# Side-chain preferences at an antibody interface with an XRE family transcriptional regulator

Target sequence: MSIKAKTKGFIKIKGINLTSYATLKGTSKSNLHQKIIKDKIYLKDLVELCSEYNCRVSIIDNRTDKELVSYNEYDINPAMDPADKEQQ

Starting antibody Fv: VH: EVQLVESGAEVKKPGASVKVSCKASGYTFIYPTIHWVRQAPGQRLEWMGWIKPKTGSTKYSQKFQDRVTITRDTSASTAYMELSSLRSEDTAIYYCARERGPGRRLTGGSNSGALLYWGQGTLVTVSS VL: QSALTQPASVSGSPGQSITISCTGTSSDIVSGYGVSWFQQHPGKAPKLMLYDVSKRPSGVSSRFSGSKSGNTASLTISGLQAEDEADYYCSSYTITDKWVFGGGTKLTVL

Structure prediction before any mutation:
């Protein structure tokens, strides 16, 4: 199964309307689809898509099944948000 | 330093509309999702909907979807909740609340459950 | 209407531990991920005590802990203090990106 097939699979699972998302991004459905087919969906693009639909991109350690790092839209411009503190 | 300041109390007649504002400060307005939650006197908290300020995308509670409109003005760092066709049972305190941002930490992505910052509440009274 | 079920009231004495339960009424509500707990004193806005079942925001005492088993999330308060007397609400985020609250639990400290 290819990266593009898994990207399309995610879109289907979340019920993402590609036309609606393309409108939010200021582009066409056709242009967005071409990015998927041509493997032009980079990490930034995936992070933005996931964030709009309440998902995140994570790197998980295979041995521990522990999330080591996750990416969100704040990481696109890290100077734009105040630090939120977390005691864990 | 994150603050959400809501507009003042309002008194309305049945059938009217009300629009409550929520002015945000101390952070980058466009990224965290903003929710609206109400509480009638002596009653439970009741979720009304959310807005993603970056895109303007909204989701509404089924109970309110026909009467509520949530909007924002990014240049004013302000979210709005408008409730139409008011009834006496809409008498409540209306809160805006912001989700916790992921901040600068390595892990922890979803903040959808963490309403960390709350406005002071806006009392809307609907009486004939 | 789908809602999270909480006991109407619980009570305890200073120094004791108490647990407040939160049980879903449908599979979308009971997924258990994203369960949050709020404390509300009279006349005040709610305060987030726990999110994502067991995580504490900065400034929340370690006396507050959370867990989940099956379709029930739990808030445990150890070492009860007078200021813990308040209403407590659970909430959950559904797979359809909607939010629900429980009916609330009044905690009395005797």
């Amino acid at each position: 199964m290819s990266i593009k097939a898994k990207t399309k699979g995610f879109i289907k699972i979340k019920g993402i309307n590609l036309t609606s998302y393309a409108t939010l991004k200021g582009t066409s459905k056709s242009n967005l689809h071409q990015k998927i087919i041509k493997d032009k969906i980079y990490l930034k693009d995936l992070v933005e898509l996931c964030s709009e639909y309440n998902c995140r991109v994570s790197i998980i350690d295979n041995r521990t099944d522990k999330e080591l790092v996750s990416y969100n839209e704040y990481d696109i411009n890290p100077a734009m948000d105040p630090a939120d503190k977390e005691q864990q | 330093e994150v603050q959400l300041v809501e507009s003042g109390a309002e008194v309305k007649k049945p059938g009217a509309s009300v629009k409550v504002s929520c002015k945000a400060s101390g952070y980058t307005f466009i990224y965290p999702t903003i929710h609206w939650v109400r509480q009638a006197p002596g009653q439970r908290l009741e979720w009304m909907g959310w807005i993603k300020p970056k895109t303007g995308s909204t989701k509404y509670s089924q109970k309110f979807q026909d009467r509520v409109t949530i909007t924002r003005d990014t240049s004013a760092s302000t979210a709005y909740m408008e409730l139409s066709s008011l009834r006496s049972e809409d008498t409540a305190i209306y809160y805006c609340a912001r989700e916790r941002g992921p901040g600068r930490r390595l892990t922890g992505g979803s903040n959808s459950g963490a309403l960390l910052y709350w406005g002071q509440g806006t009392l809307v009274t609907v009486s004939s | 209407q789908s809602a999270l079920t909480q006991p109407a009231s619980v009570s305890g004495s200073p120094g004791q531990s108490i647990t407040i339960s939160c049980t879903g009424t449908s599979s979308d509500i009971v997924s258990g991920y994203g369960v949050s707990w709020f404390q509300q004193h009279p006349g005040k806005a709610p305060k987030l005590m726990l999110y994502d079942v067991s995580k504490r925001p900065s400034g929340v005492s370690s006396r507050f802990s959370g867990s989940k088993s099956g379709n029930t999330a739990s808030l445990t308060i150890s070492g009860l203090q007078a200021e813990d007397e308040a209403d407590y609400y659970c909430s959950s985020y559904t797979i359809t990106d909607k939010w629900v609250f429980g009916g609330g639990t009044k905690l009395t400290v005797l």

The target was an XRE family transcriptional regulator, or possibly one domain of it. The site combined a patch around K14, L24 and E52 to N54 with an acid-rich stretch from E67 to the C-terminus. The antibody's heavy chain (HC) reached both regions, while its light chain (LC) initially met K14 and N54.

Antibody residues carry an HC or LC label and are numbered sequentially along each chain; unlabelled residues belong to the target. All structures and binding outcomes described here came from prediction, and none was measured. Each variant was built on, and compared with, the best design so far.

## 1. HC G101A

The HC G101A swap in CDR-H3 was computed to be favorable and was carried forward. Glycine had hydrogen-bonded to D84 through its backbone. Alanine kept that bond, added a backbone-to-backbone bond with D84 and rested against Y74. A methyl group may have steadied the loop while taking up little room.

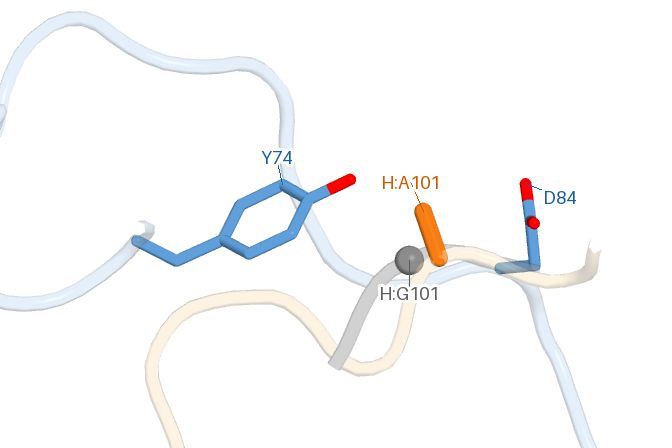
HC G101A beside target Y74 and D84, with the old side chain in gray, the new one in orange and target residues in blue. These views use one predicted model apiece and draw its polar contacts as dashes; the description keeps to bonds found in a majority of the models.

## 2. HC S57H

Prediction favored HC S57H, in CDR-H2, and this variant became the best design so far. Serine had offered only a hydrogen bond to E52. Histidine preserved it and also lay against L24, E52 and Y53, suggesting that this patch suited a ring able to bond and cover surface at once. Elsewhere, LC I95 gained contact with I13.

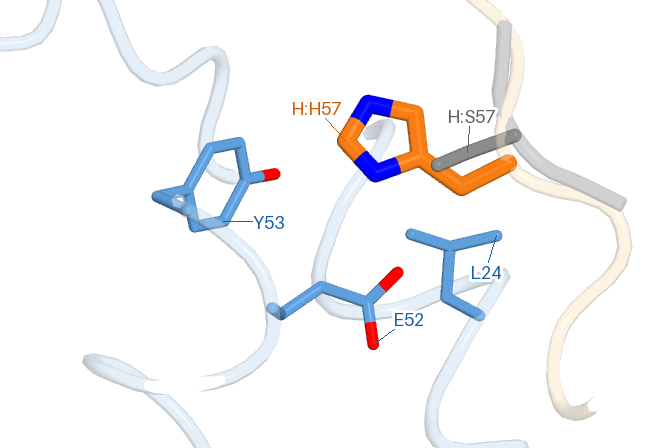
HC S57H with target L24, E52 and Y53.

## 3. HC R105K and LC S31N

Together, HC R105K and LC S31N were computed to be favorable, and both were retained. In CDR-H3, the arginine's salt bridge with E86 gave way to a lysine that merely grazed E86 and Q88. LC position 31, in CDR-L1, had no persistent target contact before or after.

HC Y27 gained contact with A83, and HC A101 gained a backbone bond to Q87 while losing its backbone-to-backbone bond with D84. Such rearrangement may have offset the lost bridge, but neither swap could be credited alone.

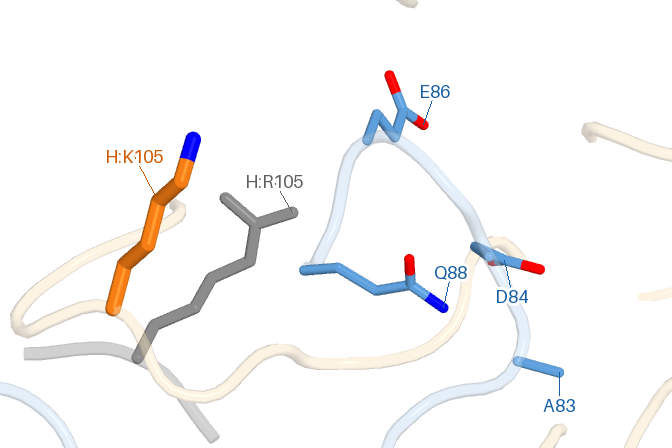
HC R105K with target A83, D84, E86 and Q88.

## 4. LC D97N

LC D97N, in CDR-L3, was computed to be strongly unfavorable. Aspartate had formed a salt bridge with K14 while touching and hydrogen-bonding to N54. Asparagine, similar in shape but neutral, retained only the hydrogen bond. Losing the charge opposite K14 probably contributed to the decline.

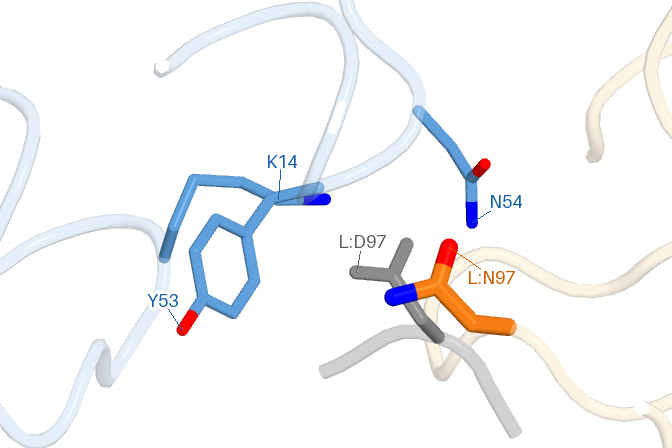
LC D97N with target K14, Y53 and N54.

## 5. HC R100K and HC L116F

Combining HC R100K with HC L116F in CDR-H3 proved highly unfavorable in the prediction. Lysine still lay against E86 but lacked the arginine's salt bridge, and phenylalanine, like the leucine before it, only skimmed the target. HC R98 picked up a bridge to E86 without rescuing the variant. The altered charge pairing was a plausible cause, although the added ring could also have mattered.

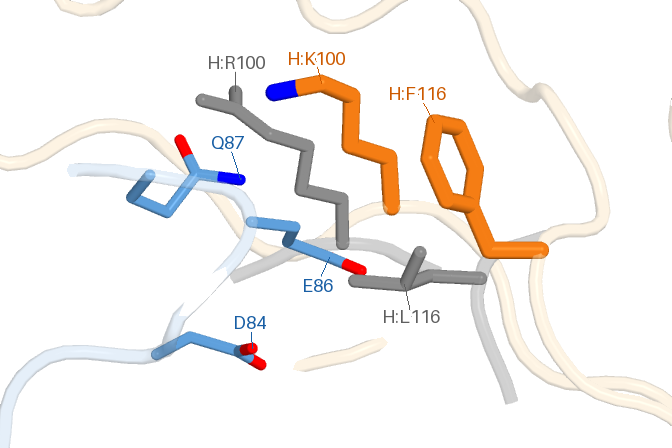
HC R100K and HC L116F with target D84, E86 and Q87.

## 6. HC H57S

The reversion HC H57S carried a large computed penalty. Serine still hydrogen-bonded to E52, but the ring's contacts with L24, E52 and Y53 disappeared. Since the bond was present with either residue, histidine's advantage most likely lay in the surface it covered.

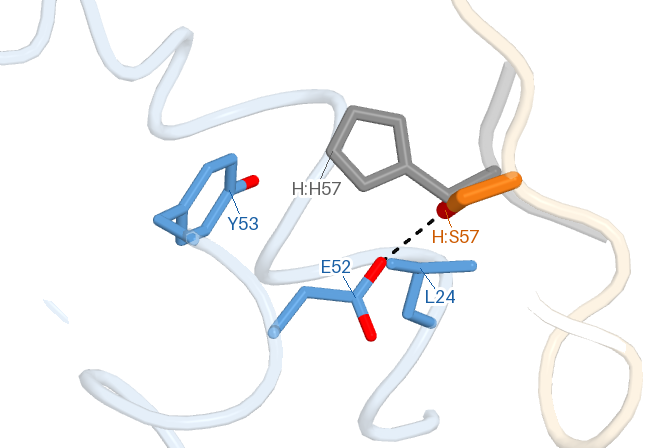
HC H57S with target L24, E52 and Y53.

## 7. LC S58M

For LC S58M, in CDR-L2, the computed effect was unfavorable. Serine had sat against E86 and made a backbone hydrogen bond to it, whereas methionine only brushed E86 and Q87. The longer, nonpolar side chain may have prevented a close approach to this polar segment.

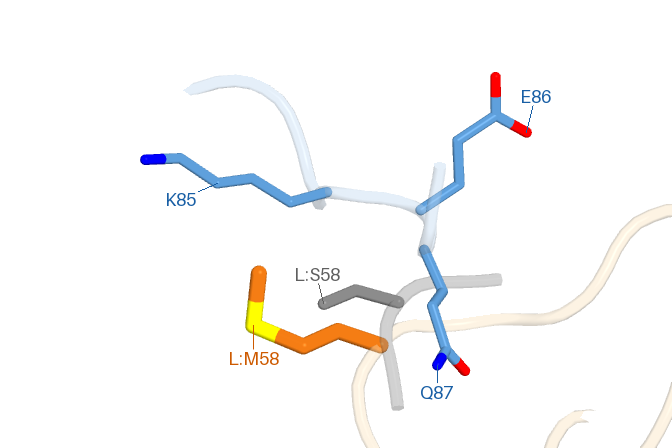
LC S58M with target K85, E86 and Q87.

## 8. LC D97E

Although chemically conservative, LC D97E was computed to be markedly unfavorable. Glutamate kept the K14 salt bridge and the N54 interactions, and even added contact with Y53, so local contacts did not explain the result. Its extra length may have shifted the antibody, as distant contacts with A83, E86 and Q87 were lost. Taken with LC D97N, this suggested that both charge and length mattered.

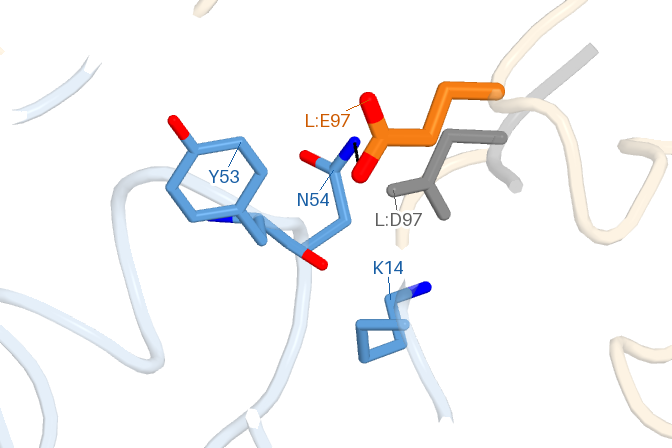
LC D97E with target K14, Y53 and N54.

## 9. HC R98H and HC Y117N

The CDR-H3 pair HC R98H and HC Y117N was also strongly unfavorable by computation. Arginine had formed a salt bridge with D84, which the tyrosine lightly touched. Neither replacement held a lasting target contact, and HC A101 lost its bond to D84 as well. Histidine, shorter and mostly uncharged, was probably a poor partner for this acid, though the two swaps were not separated.

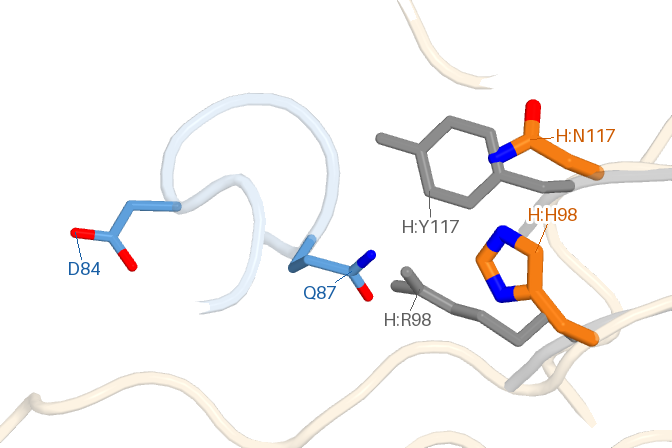
HC R98H and HC Y117N with target D84 and Q87.

## 10. HC G103A

HC G103A came out as unfavorable in the model. The glycine backbone had hydrogen-bonded to N72, while alanine made only glancing contact with N72 and Q87. This part of CDR-H3 may have needed a conformation that glycine adopts more easily.

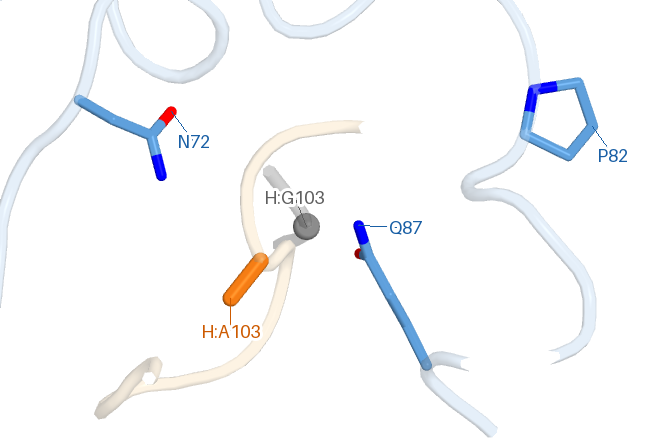
HC G103A with target N72, P82 and Q87.

## 11. HC P32V and HC L106F

The variant carrying HC P32V and HC L106F was computed to be unfavorable. In CDR-H1, valine stayed at the fringe of Y74, as proline had. In CDR-H3, phenylalanine preserved the backbone pairing with S70 and added contact with V69. However, HC Y31 lost E73 and HC T55 lost L24, among other shifts. The contacts did not reveal which swap was responsible.

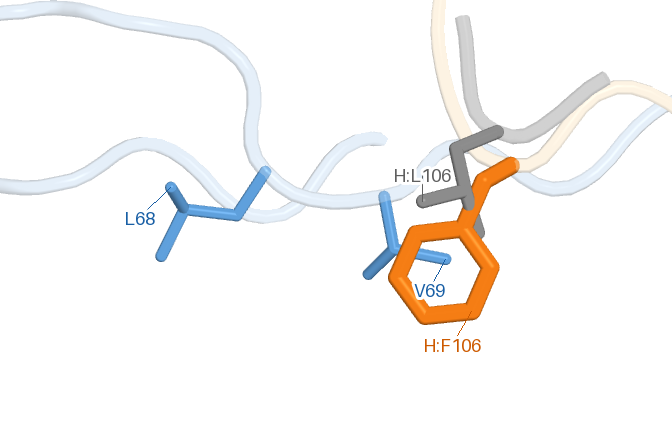
HC L106F with target L68 and V69.

## 12. HC A101H

An unfavorable prediction followed HC A101H. Histidine reached Y74 and kept a backbone bond to D84, but gave up alanine's close fit against D84 and its bond to Q87. With alanine preferred over both glycine and histidine, the position appeared to suit a small side chain.

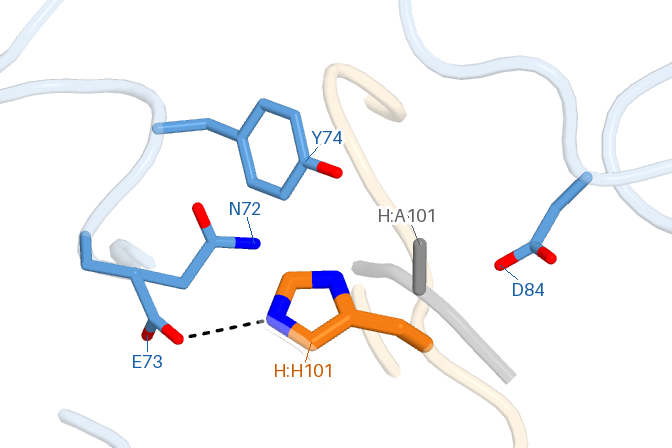
HC A101H with target N72, E73, Y74 and D84.

## 13. HC K105P

HC K105P was computed to be unfavorable. Lysine's faint contacts with E86 and Q88 were exchanged for an equally faint one with S70, while HC A101 lost Q87 and HC P102 lost N72. Proline's constrained backbone may have reshaped the loop; it also removed a positive charge near the acidic tail.

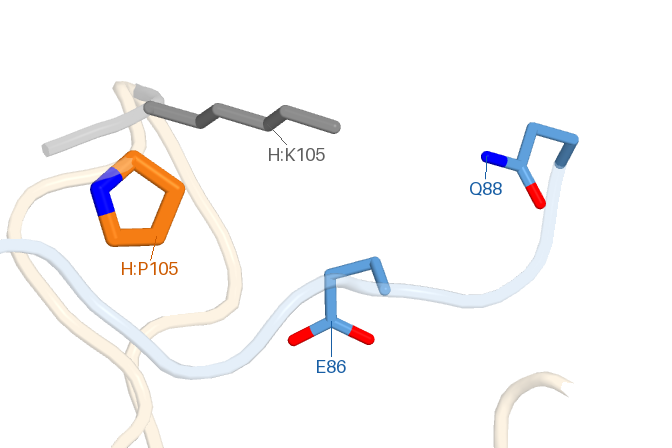
HC K105P with target E86 and Q88.

## 14. HC S112Y and HC Y117F

Pairing HC S112Y with HC Y117F in CDR-H3 gave an unfavorable computed result. The new tyrosine only skirted N54 and R56, little more than serine had done at N54, and phenylalanine traded a marginal contact with D84 for one with E86. Neither ring found a firm seat, and HC R104 lost contact with P82. The individual effects remained unresolved.

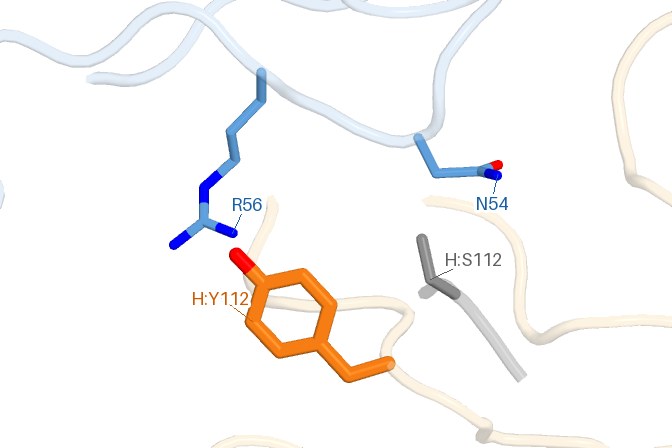
HC S112Y with target N54 and R56.

## 15. HC R98K

The prediction for HC R98K was unfavorable. Lysine maintained the salt bridge with D84, but HC R104 lost P82 and LC S58 lost its bond to E86. Arginine's broader charged group may have positioned the target's tail better, although the local contact alone did not account for the difference.

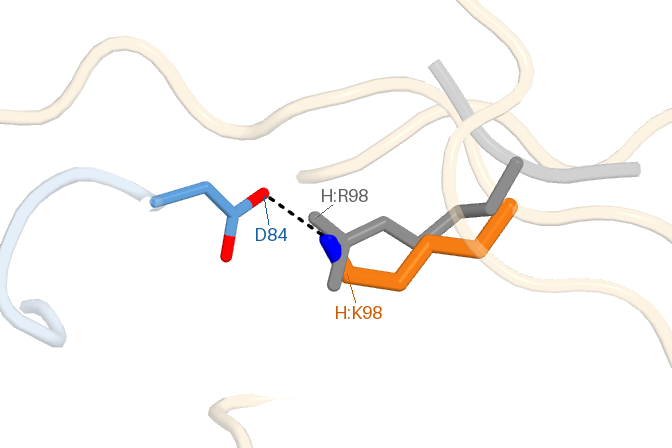
HC R98K with target D84.

## The resulting design and the target's preferences

The best design overall was variant 3, which carried HC S57H, HC G101A, HC R105K and LC S31N. It was computed to be far more favorable than the start, with a confidently predicted interface.

Final sequence: VH: EVQLVESGAEVKKPGASVKVSCKASGYTFIYPTIHWVRQAPGQRLEWMGWIKPKTGHTKYSQKFQDRVTITRDTSASTAYMELSSLRSEDTAIYYCARERAPGRKLTGGSNSGALLYWGQGTLVTVSS VL: QSALTQPASVSGSPGQSITISCTGTSSDIVNGYGVSWFQQHPGKAPKLMLYDVSKRPSGVSSRFSGSKSGNTASLTISGLQAEDEADYYCSSYTITDKWVFGGGTKLTVL

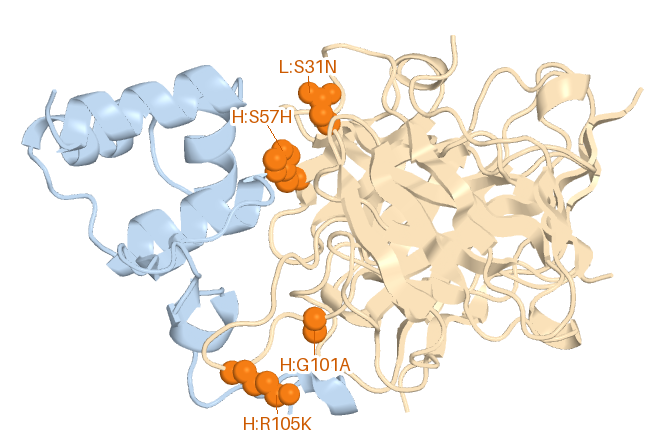
The final complex, with the target in pale blue, the antibody in pale orange and side chains that differ from the start as orange spheres.

Along the acidic tail, the predictions favored arginine at HC 98, opposite D84, and less conclusively at HC 100, opposite E86. HC R104 bridged to D81 and HC Y31 covered E73, Y74 and M80, though neither was varied. Close backbone contacts were best served by small residues: alanine at HC 101, glycine at HC 103 and serine at LC 58.

At the other patch, the predictions favored histidine at HC 57, against L24, E52 and Y53, and a short acid, aspartate, at LC 97, between K14 and N54. They argued against bulk at the small positions, proline at HC 105, and even conservative replacement of HC R98 or LC D97, where keeping the salt bridge was not enough to preserve the computed fit.